The target is a bacterial thiamine pyrophosphate enzyme N-terminal TPP-binding domain-containing protein.

Target sequence: MAEATKQAQPIPAEMLYDALKAAGVTDVVAVPDTHVRSLIALMRSRDDMRFIQAATEDEAITLAAGLIVGGRTPLVQIQHAGLYACVNHLRGVAIEGQFPMLFMIGLLNRDPDRAPRDHFDSMVRHAEPLLDVFDVPHYLLDGPDDVGMIEVAMREAQERRGPVAVLIGEQTS

Starting minibinder sequence: SRAKLKVRKQPLKGTTYVQVVFALLSDDGDVKVVIMFVDMNSEDDIRAAEDELAEMEALEEEANANS

Computed backbone of the complex, before any changes:
């Protein structure tokens, strides 16, 4: 007997953009990937949320920290491979510095019919466990009905003075 | 555009270290950030942080002179 599993669905880029605005995001600091291509295009066209391209995920965290010090409210946007690349800055800057830093992590090449932890691909499989090692709260967003979690996650980051992650389960549309 | 230097110091609980963030932000959205981990028992670390502050202040002044 198979249990029905929630199939990941694309989140329309406009809905994601509106959710980021509702969460108070003023700047998106990104290492760009195709998972959020439509969102990036939308941000460039609307001019009320700044897009900042970082060269590396460590730099994205560093820039986000400086933006927070400057009174801005950044989102760090990376893909799951980038999470592994920035672990030391996640620990040493975001956590140790007590930065209310929201991460949006794209799960590139995720099978939408399968939970991330059930993947053979280690980049997908280990993203949530890695966040658990550092006690970073995280929420999987598997479709349009889940976008409300972005504002909740931002509030949690602010309340706990630390990083919180949302994981995007499917490429934005 | 105008540039403004912000400096934040966060002691790291249970250690002698302070995380220091230097953020130079301009009106046009340019941002330059330096983060240092300074051992407050190390004269060399303190001096390095003072040198970085002076360099960032000089960058702030240069940015405002050119805007």
């Amino acid at each position: 007997m198979a249990e029905a599993t929630k199939q990941a669905q694309p989140i329309p880029a406009e809905m994601l953009y509106d959710a980021l605005k509702a969460a108070g995001v003023t700047d998106v600091v990104a290492v760009p990937d195709t998972h959020v291509r439509s969102l990036i295009a939308l941000m460039r066209s609307r001019d009320d949320m700044r897009f900042i391209q970082a060269a590396t995920e460590d730099e994205a965290i560093t820039l986000a920290a400086g933006l927070i010090v400057g009174g801005r409210t950044p989102l760090v946007q990376i893909q799951h491979a980038g999470l592994y690349a920035c672990v030391n800055h996640l620990r040493g800057v975001a956590i140790e510095g007590q930065f209310p830093m929201l991460f949006m992590i794209g799960l590139l090449n995720r099978d939408p019919d399968r939970a991330p932890r059930d993947h053979f691909d280690s980049m997908v499989r280990h993203a949530e466990p890695l966040l658990d090692v550092f006690d970073v709260p995280h929420y999987l967003l598997d479709g349009p009905d889940d976008v409300g979690m972005i504002e909740v996650a931002m509030r949690e980051a602010q309340e706990r003075r630390g990083p919180v992650a949302v994981l995007i389960g499917e490429q934005t549309s | 555009s105008r540039a403004k230097l912000k400096v934040r110091k966060q002691p790291l609980k249970g250690t002698t270290y302070v995380q220091v963030v230097f953020a130079l932000l301009s009106d046009d959205g340019d941002v330059k950030v330096v983060i240092m981990f300074v051992d407050m028992n190390s004269e060399d670390d303190i001096r390095a942080a003072e040198d970085e502050l002076a360099e960032m202040e000089a960058l702030e002044e240069e940015a405002n002179a050119n805007s």

All structures and effects described here come from computation, and none has been measured in an experiment.

Round 1 makes the substitution Asn41→Leu in a binder loop, where the asparagine has no steady contact with the target. The variant is predicted to bind far worse, so the starting design remains the template, the best design so far and the basis for the next round. The model no longer places the binder on the target with confidence. No lost contact at position 41 explains this, although leucine may disturb a loop shape that asparagine supports.

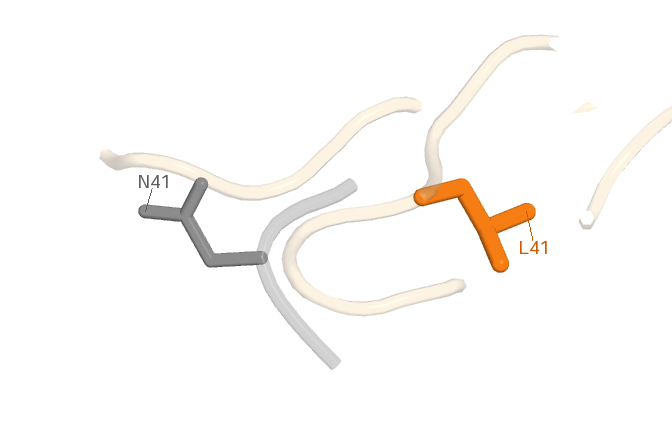
Asn41→Leu laid onto the earlier design's pose, with the old side chain gray and the new one orange; target residues, blue in close-ups, are too distant to be drawn here. Dashes in these pictures mark polar contacts in a single prediction; some don't hold up in repeat predictions, and the text doesn't count them.

Round 2 introduces Gln19→Met on the binder's second strand, where the glutamine hydrogen-bonds to the backbone of target Gly92. Predicted binding is better, and Met19 enters the template. The methionine lies against target Val93, Glu96 and Gly97. Elsewhere, binder Gln10 gains a hydrogen bond to target Gln98, while binder Val21 and Phe37 loosen from target Phe99 and Gly92, respectively. A flexible, nonpolar chain probably covers this stretch of helix well enough to outweigh the lost backbone bond.

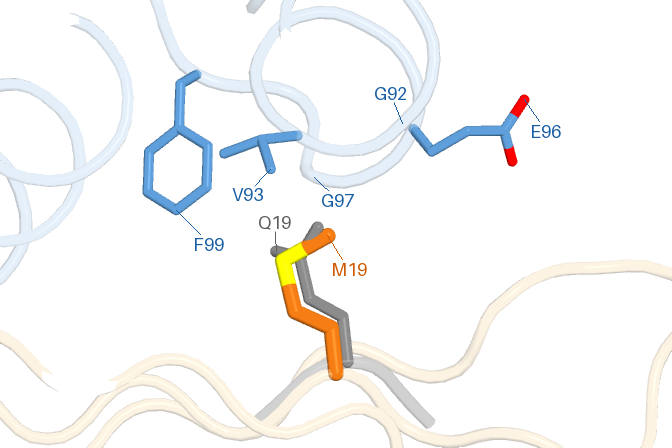
Gln19→Met with target Gly92, Val93, Glu96, Gly97 and Phe99.

In round 3, Met19→Tyr puts an aromatic ring in place of the methionine that touches target Val93, Glu96 and Gly97. This design is predicted to bind far worse, and Met19 stays. The tyrosine restores the hydrogen bond to the Gly92 backbone and meets Val93, Gly97 and Phe99 of the target. However, binder Gln10, Leu12 and Val31 lose their contacts with target Gly97, Glu96 and Leu67, respectively. The rigid ring may be accommodated only by shifting the neighboring strands.

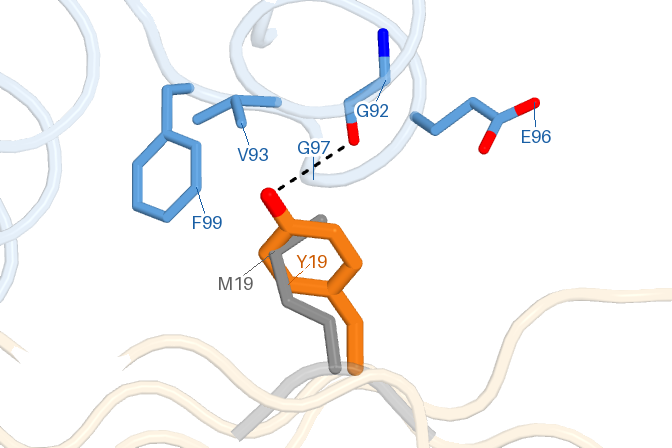
Met19→Tyr with target Gly92, Val93, Glu96, Gly97 and Phe99.

Round 4 tests Asp28→Phe in the loop between the binder's second and third strands, where the backbone of Asp28 hydrogen-bonds to target Arg50. Predicted binding is essentially unchanged, and the template is kept. Phe28 finds no lasting partner, the backbone bond to Arg50 passes to binder Gly29, and binder Met19 slips off target Val93. The loop seems able to reach Arg50 through more than one backbone position.

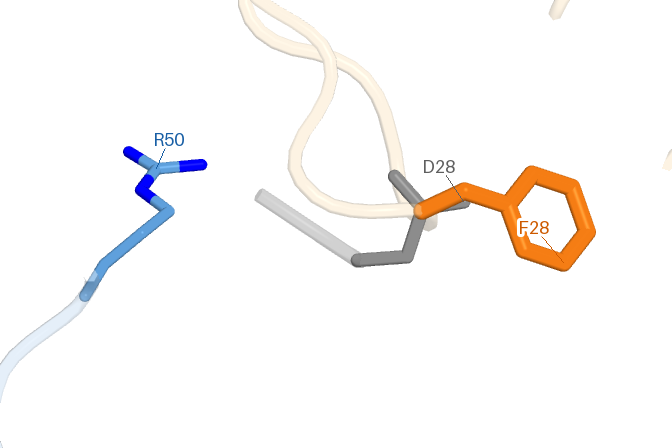
Asp28→Phe with target Arg50.

Round 5 reverses the charge at the same position with Asp28→Arg, again replacing the residue whose backbone meets target Arg50. The variant is predicted to bind about as well as the template and is not adopted. Arg28 only grazes Arg50, binder Ala23 picks up target Val69, and binder Met19 again leaves target Val93. With acidic, aromatic and basic residues performing alike, this side chain appears to contribute little.

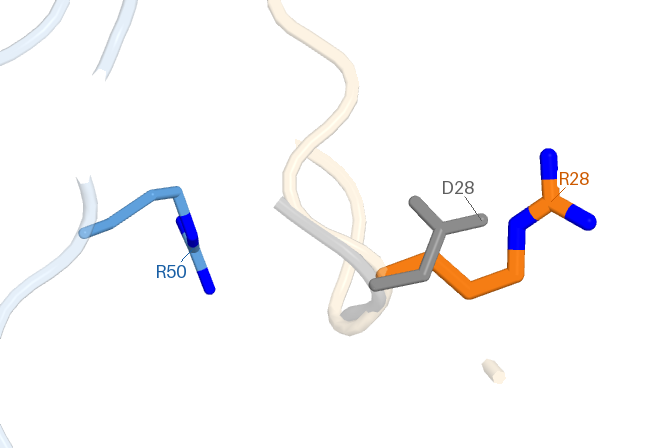
Asp28→Arg with target Arg50.

Round 6 applies Arg8→Glu to the binder's first strand. The arginine rests against target Val69 and Phe99 and hydrogen-bonds to the backbone of Gly97. The prediction is for worse binding, so Arg8 is retained. Glutamate keeps only the Val69 contact. It is shorter and cannot donate a hydrogen bond to a backbone carbonyl, which probably explains why it fails to bridge the target's helix and the loop carrying Phe99.

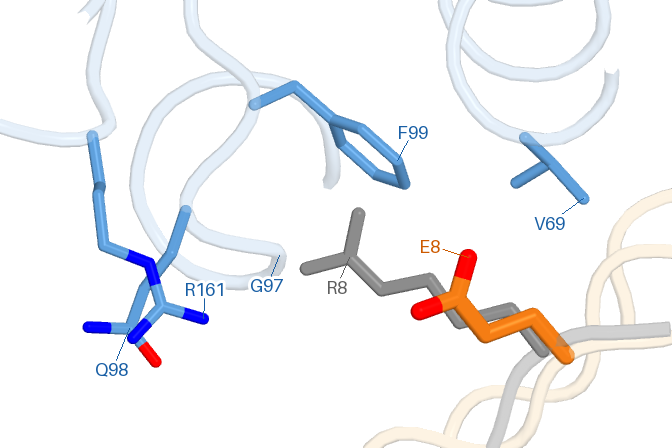
Arg8→Glu with target Val69, Gly97, Gln98, Phe99 and Arg161.

The substitution in round 7 is Leu25→Tyr, on the binder's second strand, where leucine sits against target Leu67 and Gly70. The variant is predicted to bind far worse and is set aside. Tyrosine preserves both contacts and adds hydrogen bonds to the backbone of target Gly66 and Gly70, so the contacts alone do not explain the result. Its ring may be too bulky here, or burying its hydroxyl may cost more than the new bonds return.

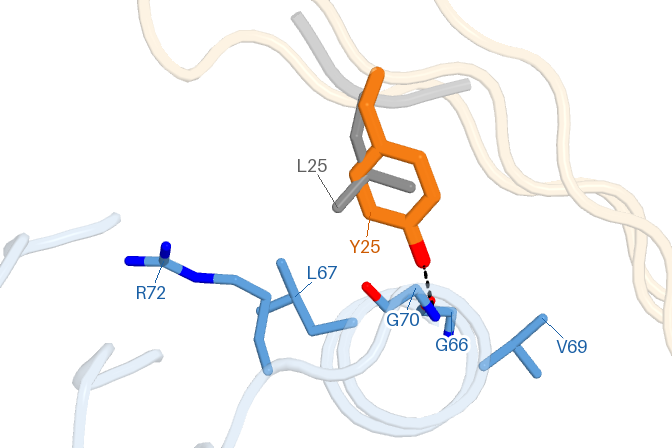
Leu25→Tyr with target Gly66, Leu67, Val69, Gly70 and Arg72.

Round 8 examines Met19→Arg, placing a charge where the binder meets target Val93, Glu96 and Gly97. Far worse binding is predicted, and the template keeps its methionine. No reliable arrangement of the complex emerges, so new contacts cannot be assigned. Although target Glu96 is a possible charge partner, the large, strongly hydrated end of arginine is probably hard to bury against this helix.

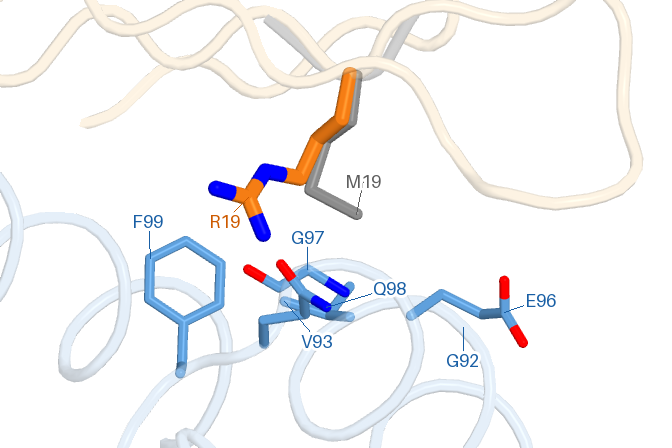
Met19→Arg laid onto the earlier design's pose, with target Gly92, Val93, Glu96, Gly97, Gln98 and Phe99.

In round 9, Leu25→Ile exchanges the binder leucine touching target Leu67 and Gly70 for its isomer. The change makes no appreciable difference to predicted binding, and Leu25 remains. Isoleucine reaches the same target residues, while binder Met19 loses target Val93. The site appears to accept either branching pattern in a nonpolar side chain of this size.

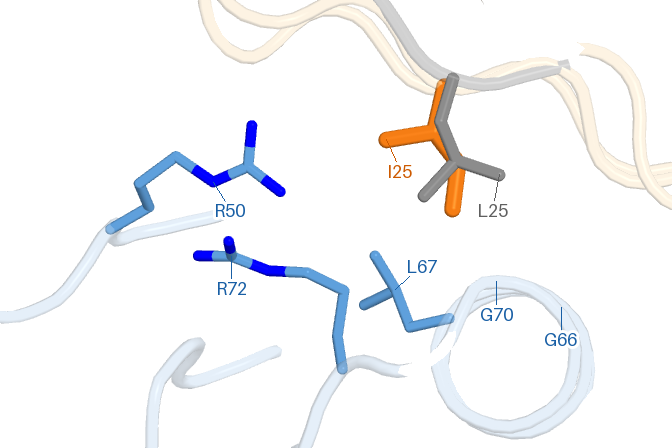
Leu25→Ile with target Arg50, Gly66, Leu67, Gly70 and Arg72.

Round 10 makes Ser42→Asp at a binder loop position with no persistent target contact. Predicted binding stays level, and the substitution is not carried forward. The aspartate is also clear of the target, so its charge presumably faces solvent. Binder Met19 once more loses target Val93, a contact that looks marginal given how often it disappears without consequence.

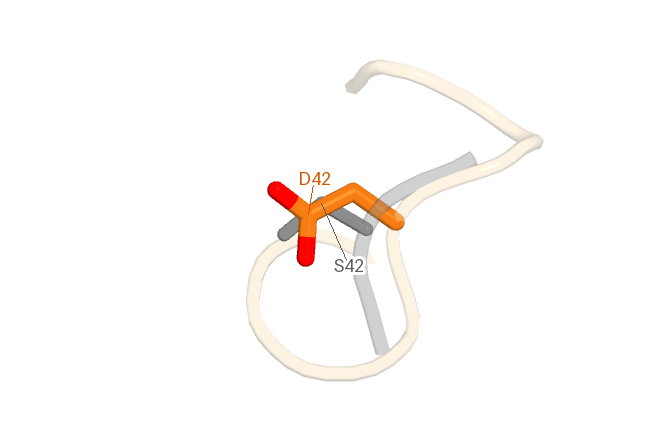
Ser42→Asp, with no target residue near enough to be drawn.

Round 11 shortens the binder side chain lying against target Leu67 and Gly70 with Leu25→Ala. This variant is predicted to bind far worse, leaving the template as it is. Alanine makes no stable contact with the target; elsewhere, binder Ala23 gains target Val69 and binder Met19 loses target Val93. Glycine has no side chain to offer, so the binder probably has to supply the volume that fills the space over Gly70, and a methyl group is too small.

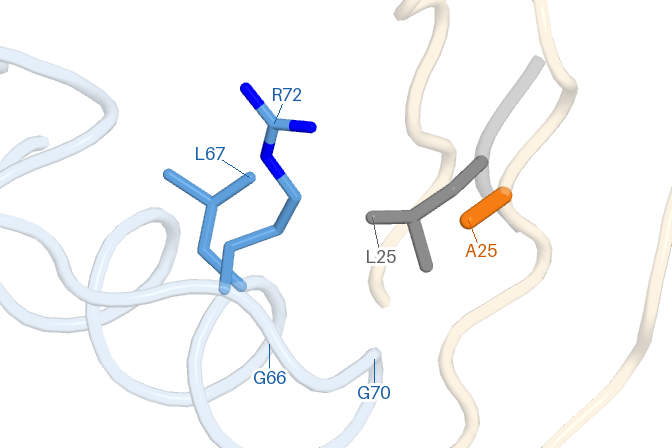
Leu25→Ala with target Gly66, Leu67, Gly70 and Arg72.

Round 12 introduces Phe37→Asn on the binder's third strand, where the ring now only brushes target Gly92 and Val93. The design is predicted to bind better and becomes the template, carrying Met19 and Asn37. The asparagine has no steady target partner, and binder Met19 loses target Val93, so no new contact accounts for the gain. One possibility is that a small polar residue suits the rim of the interface better than a large, poorly buried ring.

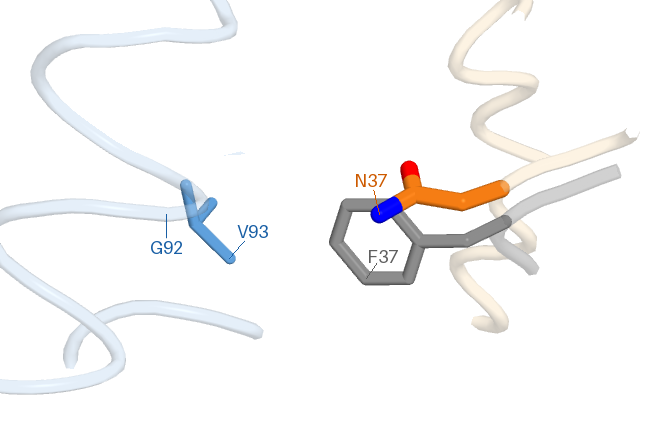
Phe37→Asn with target Gly92 and Val93.

Round 13 tests Gln10→Ser on the binder's first strand, where the glutamine hydrogen-bonds to target Gln98. The two designs are predicted to bind about equally well, and Gln10 is kept. Serine, being shorter, makes no lasting contact. The bond to Gln98 therefore seems dispensable, perhaps because water can satisfy both glutamines just as well.

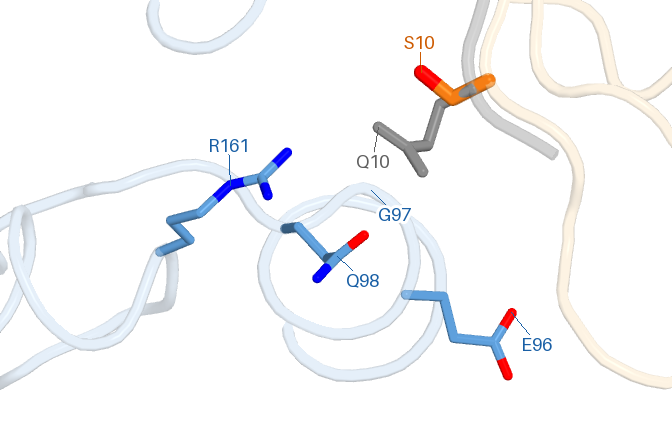
Gln10→Ser with target Glu96, Gly97, Gln98 and Arg161.

In round 14, Asp30→Asn removes a charge from the binder's third strand, at a position without a regular target contact. The effect on predicted binding is negligible, and the template is unchanged. Asparagine likewise stays off the target, which suggests that this charge matters little to the interface.

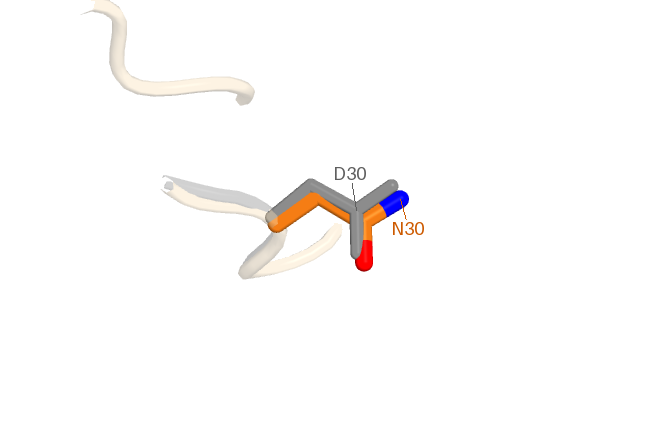
Asp30→Asn, with no target residue near enough to be drawn.

Round 15 applies Ile35→Met to the third strand, where the binder's isoleucine contacts target Thr62 and Val93. The variant is predicted to bind worse, so Ile35 stays. Methionine touches the same residues, and binder Ala23 gains target Val69, leaving no lost contact to blame. Isoleucine's branching next to the backbone favors a strand and limits side-chain motion, which may give a firmer fit than the more mobile methionine.

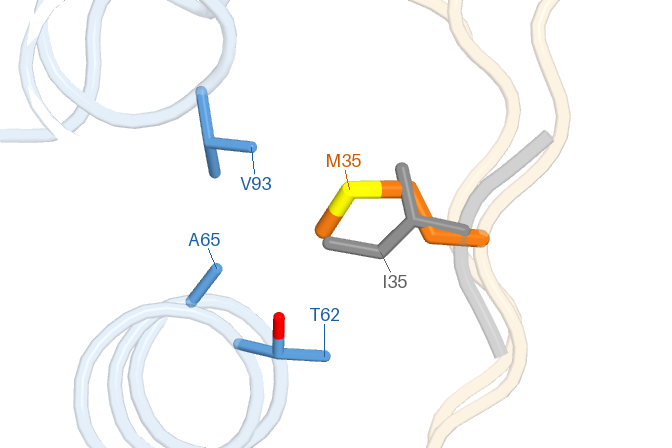
Ile35→Met with target Thr62, Ala65 and Val93.

Round 16 makes Leu25→Glu, putting an acid in place of the binder leucine that covers target Leu67 and Gly70. Predicted binding is worse, and the substitution is dropped. Glu25 gives up these contacts and forms a salt bridge with target Arg50. The backbone hydrogen bond to Arg50 moves from binder Asp27 to Gly29, and binder Ala23 gains target Val69. The salt bridge apparently does not repay the lost nonpolar packing, consistent with the preference for leucine or isoleucine here.

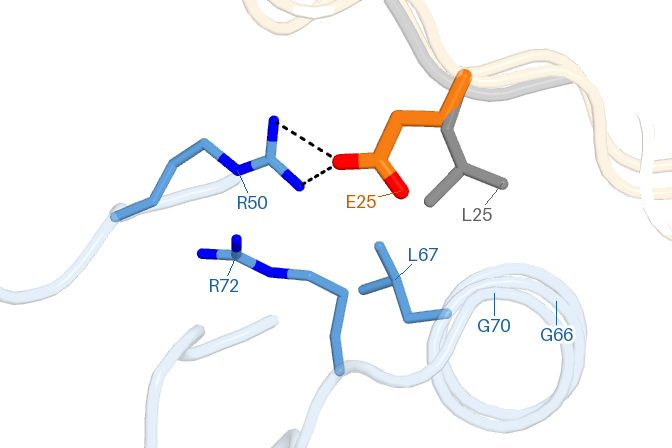
Leu25→Glu with target Arg50, Gly66, Leu67, Gly70 and Arg72.

Round 17 introduces Lys6→Tyr on the binder's first strand, where the lysine lies along target Val69 and Gly70. Better binding is predicted, and Tyr6 joins Met19 and Asn37 in the template. Tyrosine touches the same target residues, and binder Val31 gains a contact with target Leu63. A flat ring probably covers the valine and the exposed helix surface at the glycine more effectively than a flexible, charged chain.

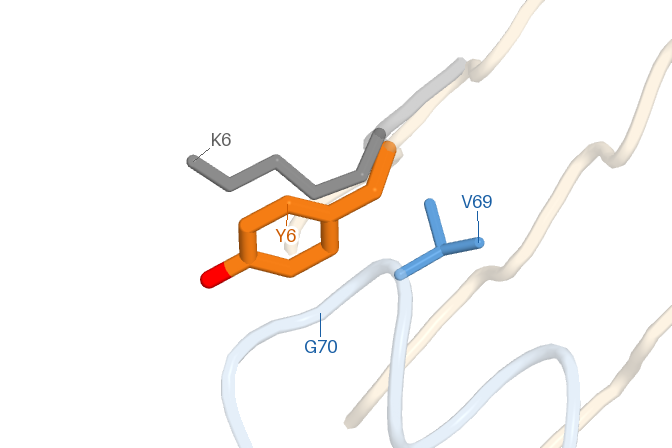
Lys6→Tyr with target Val69 and Gly70.

Round 18 tests Met19→Ile, in a template where the methionine's only steady partner is target Gly97. The variant is predicted to bind worse, and Met19 is retained. Isoleucine contacts target Glu96 instead, while binder Gln10 moves against Gly97. Nonpolar character alone is evidently not enough: the shorter, branched side chain may be unable to follow the helix surface as methionine does.

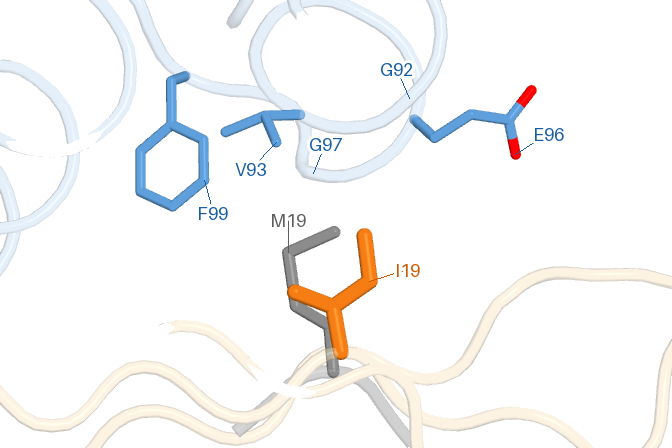
Met19→Ile with target Gly92, Val93, Glu96, Gly97 and Phe99.

The best design overall is that of round 17, which combines Lys6→Tyr + Gln19→Met + Phe37→Asn. It is predicted to bind far better than the starting design, and its interface is modelled with confidence.

Final sequence: SRAKLYVRKQPLKGTTYVMVVFALLSDDGDVKVVIMNVDMNSEDDIRAAEDELAEMEALEEEANANS

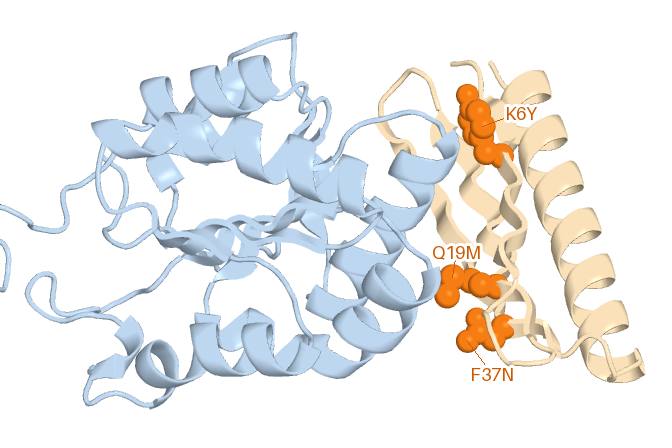
The whole final complex, with the target pale blue, the binder pale orange and the side chains that differ from the start as orange spheres.

The predictions favor a three-stranded binder face that lays closely fitted, mostly nonpolar side chains over the target's glycine-rich helices, from Thr62 to Gly70 and from Gly92 to Gly97. On the binder, position 25 calls for leucine or isoleucine against target Leu67 and Gly70, and position 35 prefers isoleucine to methionine against target Thr62 and Val93. Position 19 does best with slender, flexible methionine over target Gly97, and position 6 with tyrosine over target Val69 and Gly70. Binder Arg8 supplies both reach and a hydrogen-bond donor, linking target Val69, Phe99 and the Gly97 backbone. Binder Leu12, Val21, Ala23, Val31 and Val33 complete the modelled surface, although their preferences are untested.

At the rim, the predictions favor asparagine over phenylalanine at binder position 37 and are indifferent to the substitutions tried at 10, 28, 30 and 42. They argue against tyrosine, arginine or isoleucine at 19, alanine, tyrosine or glutamate at 25, glutamate at 8, and leucine in place of Asn41, despite that residue's lack of target contact. At positions 19 and 25, an added hydrogen bond or salt bridge is not predicted to make up for losing a nonpolar side chain of suitable size and shape.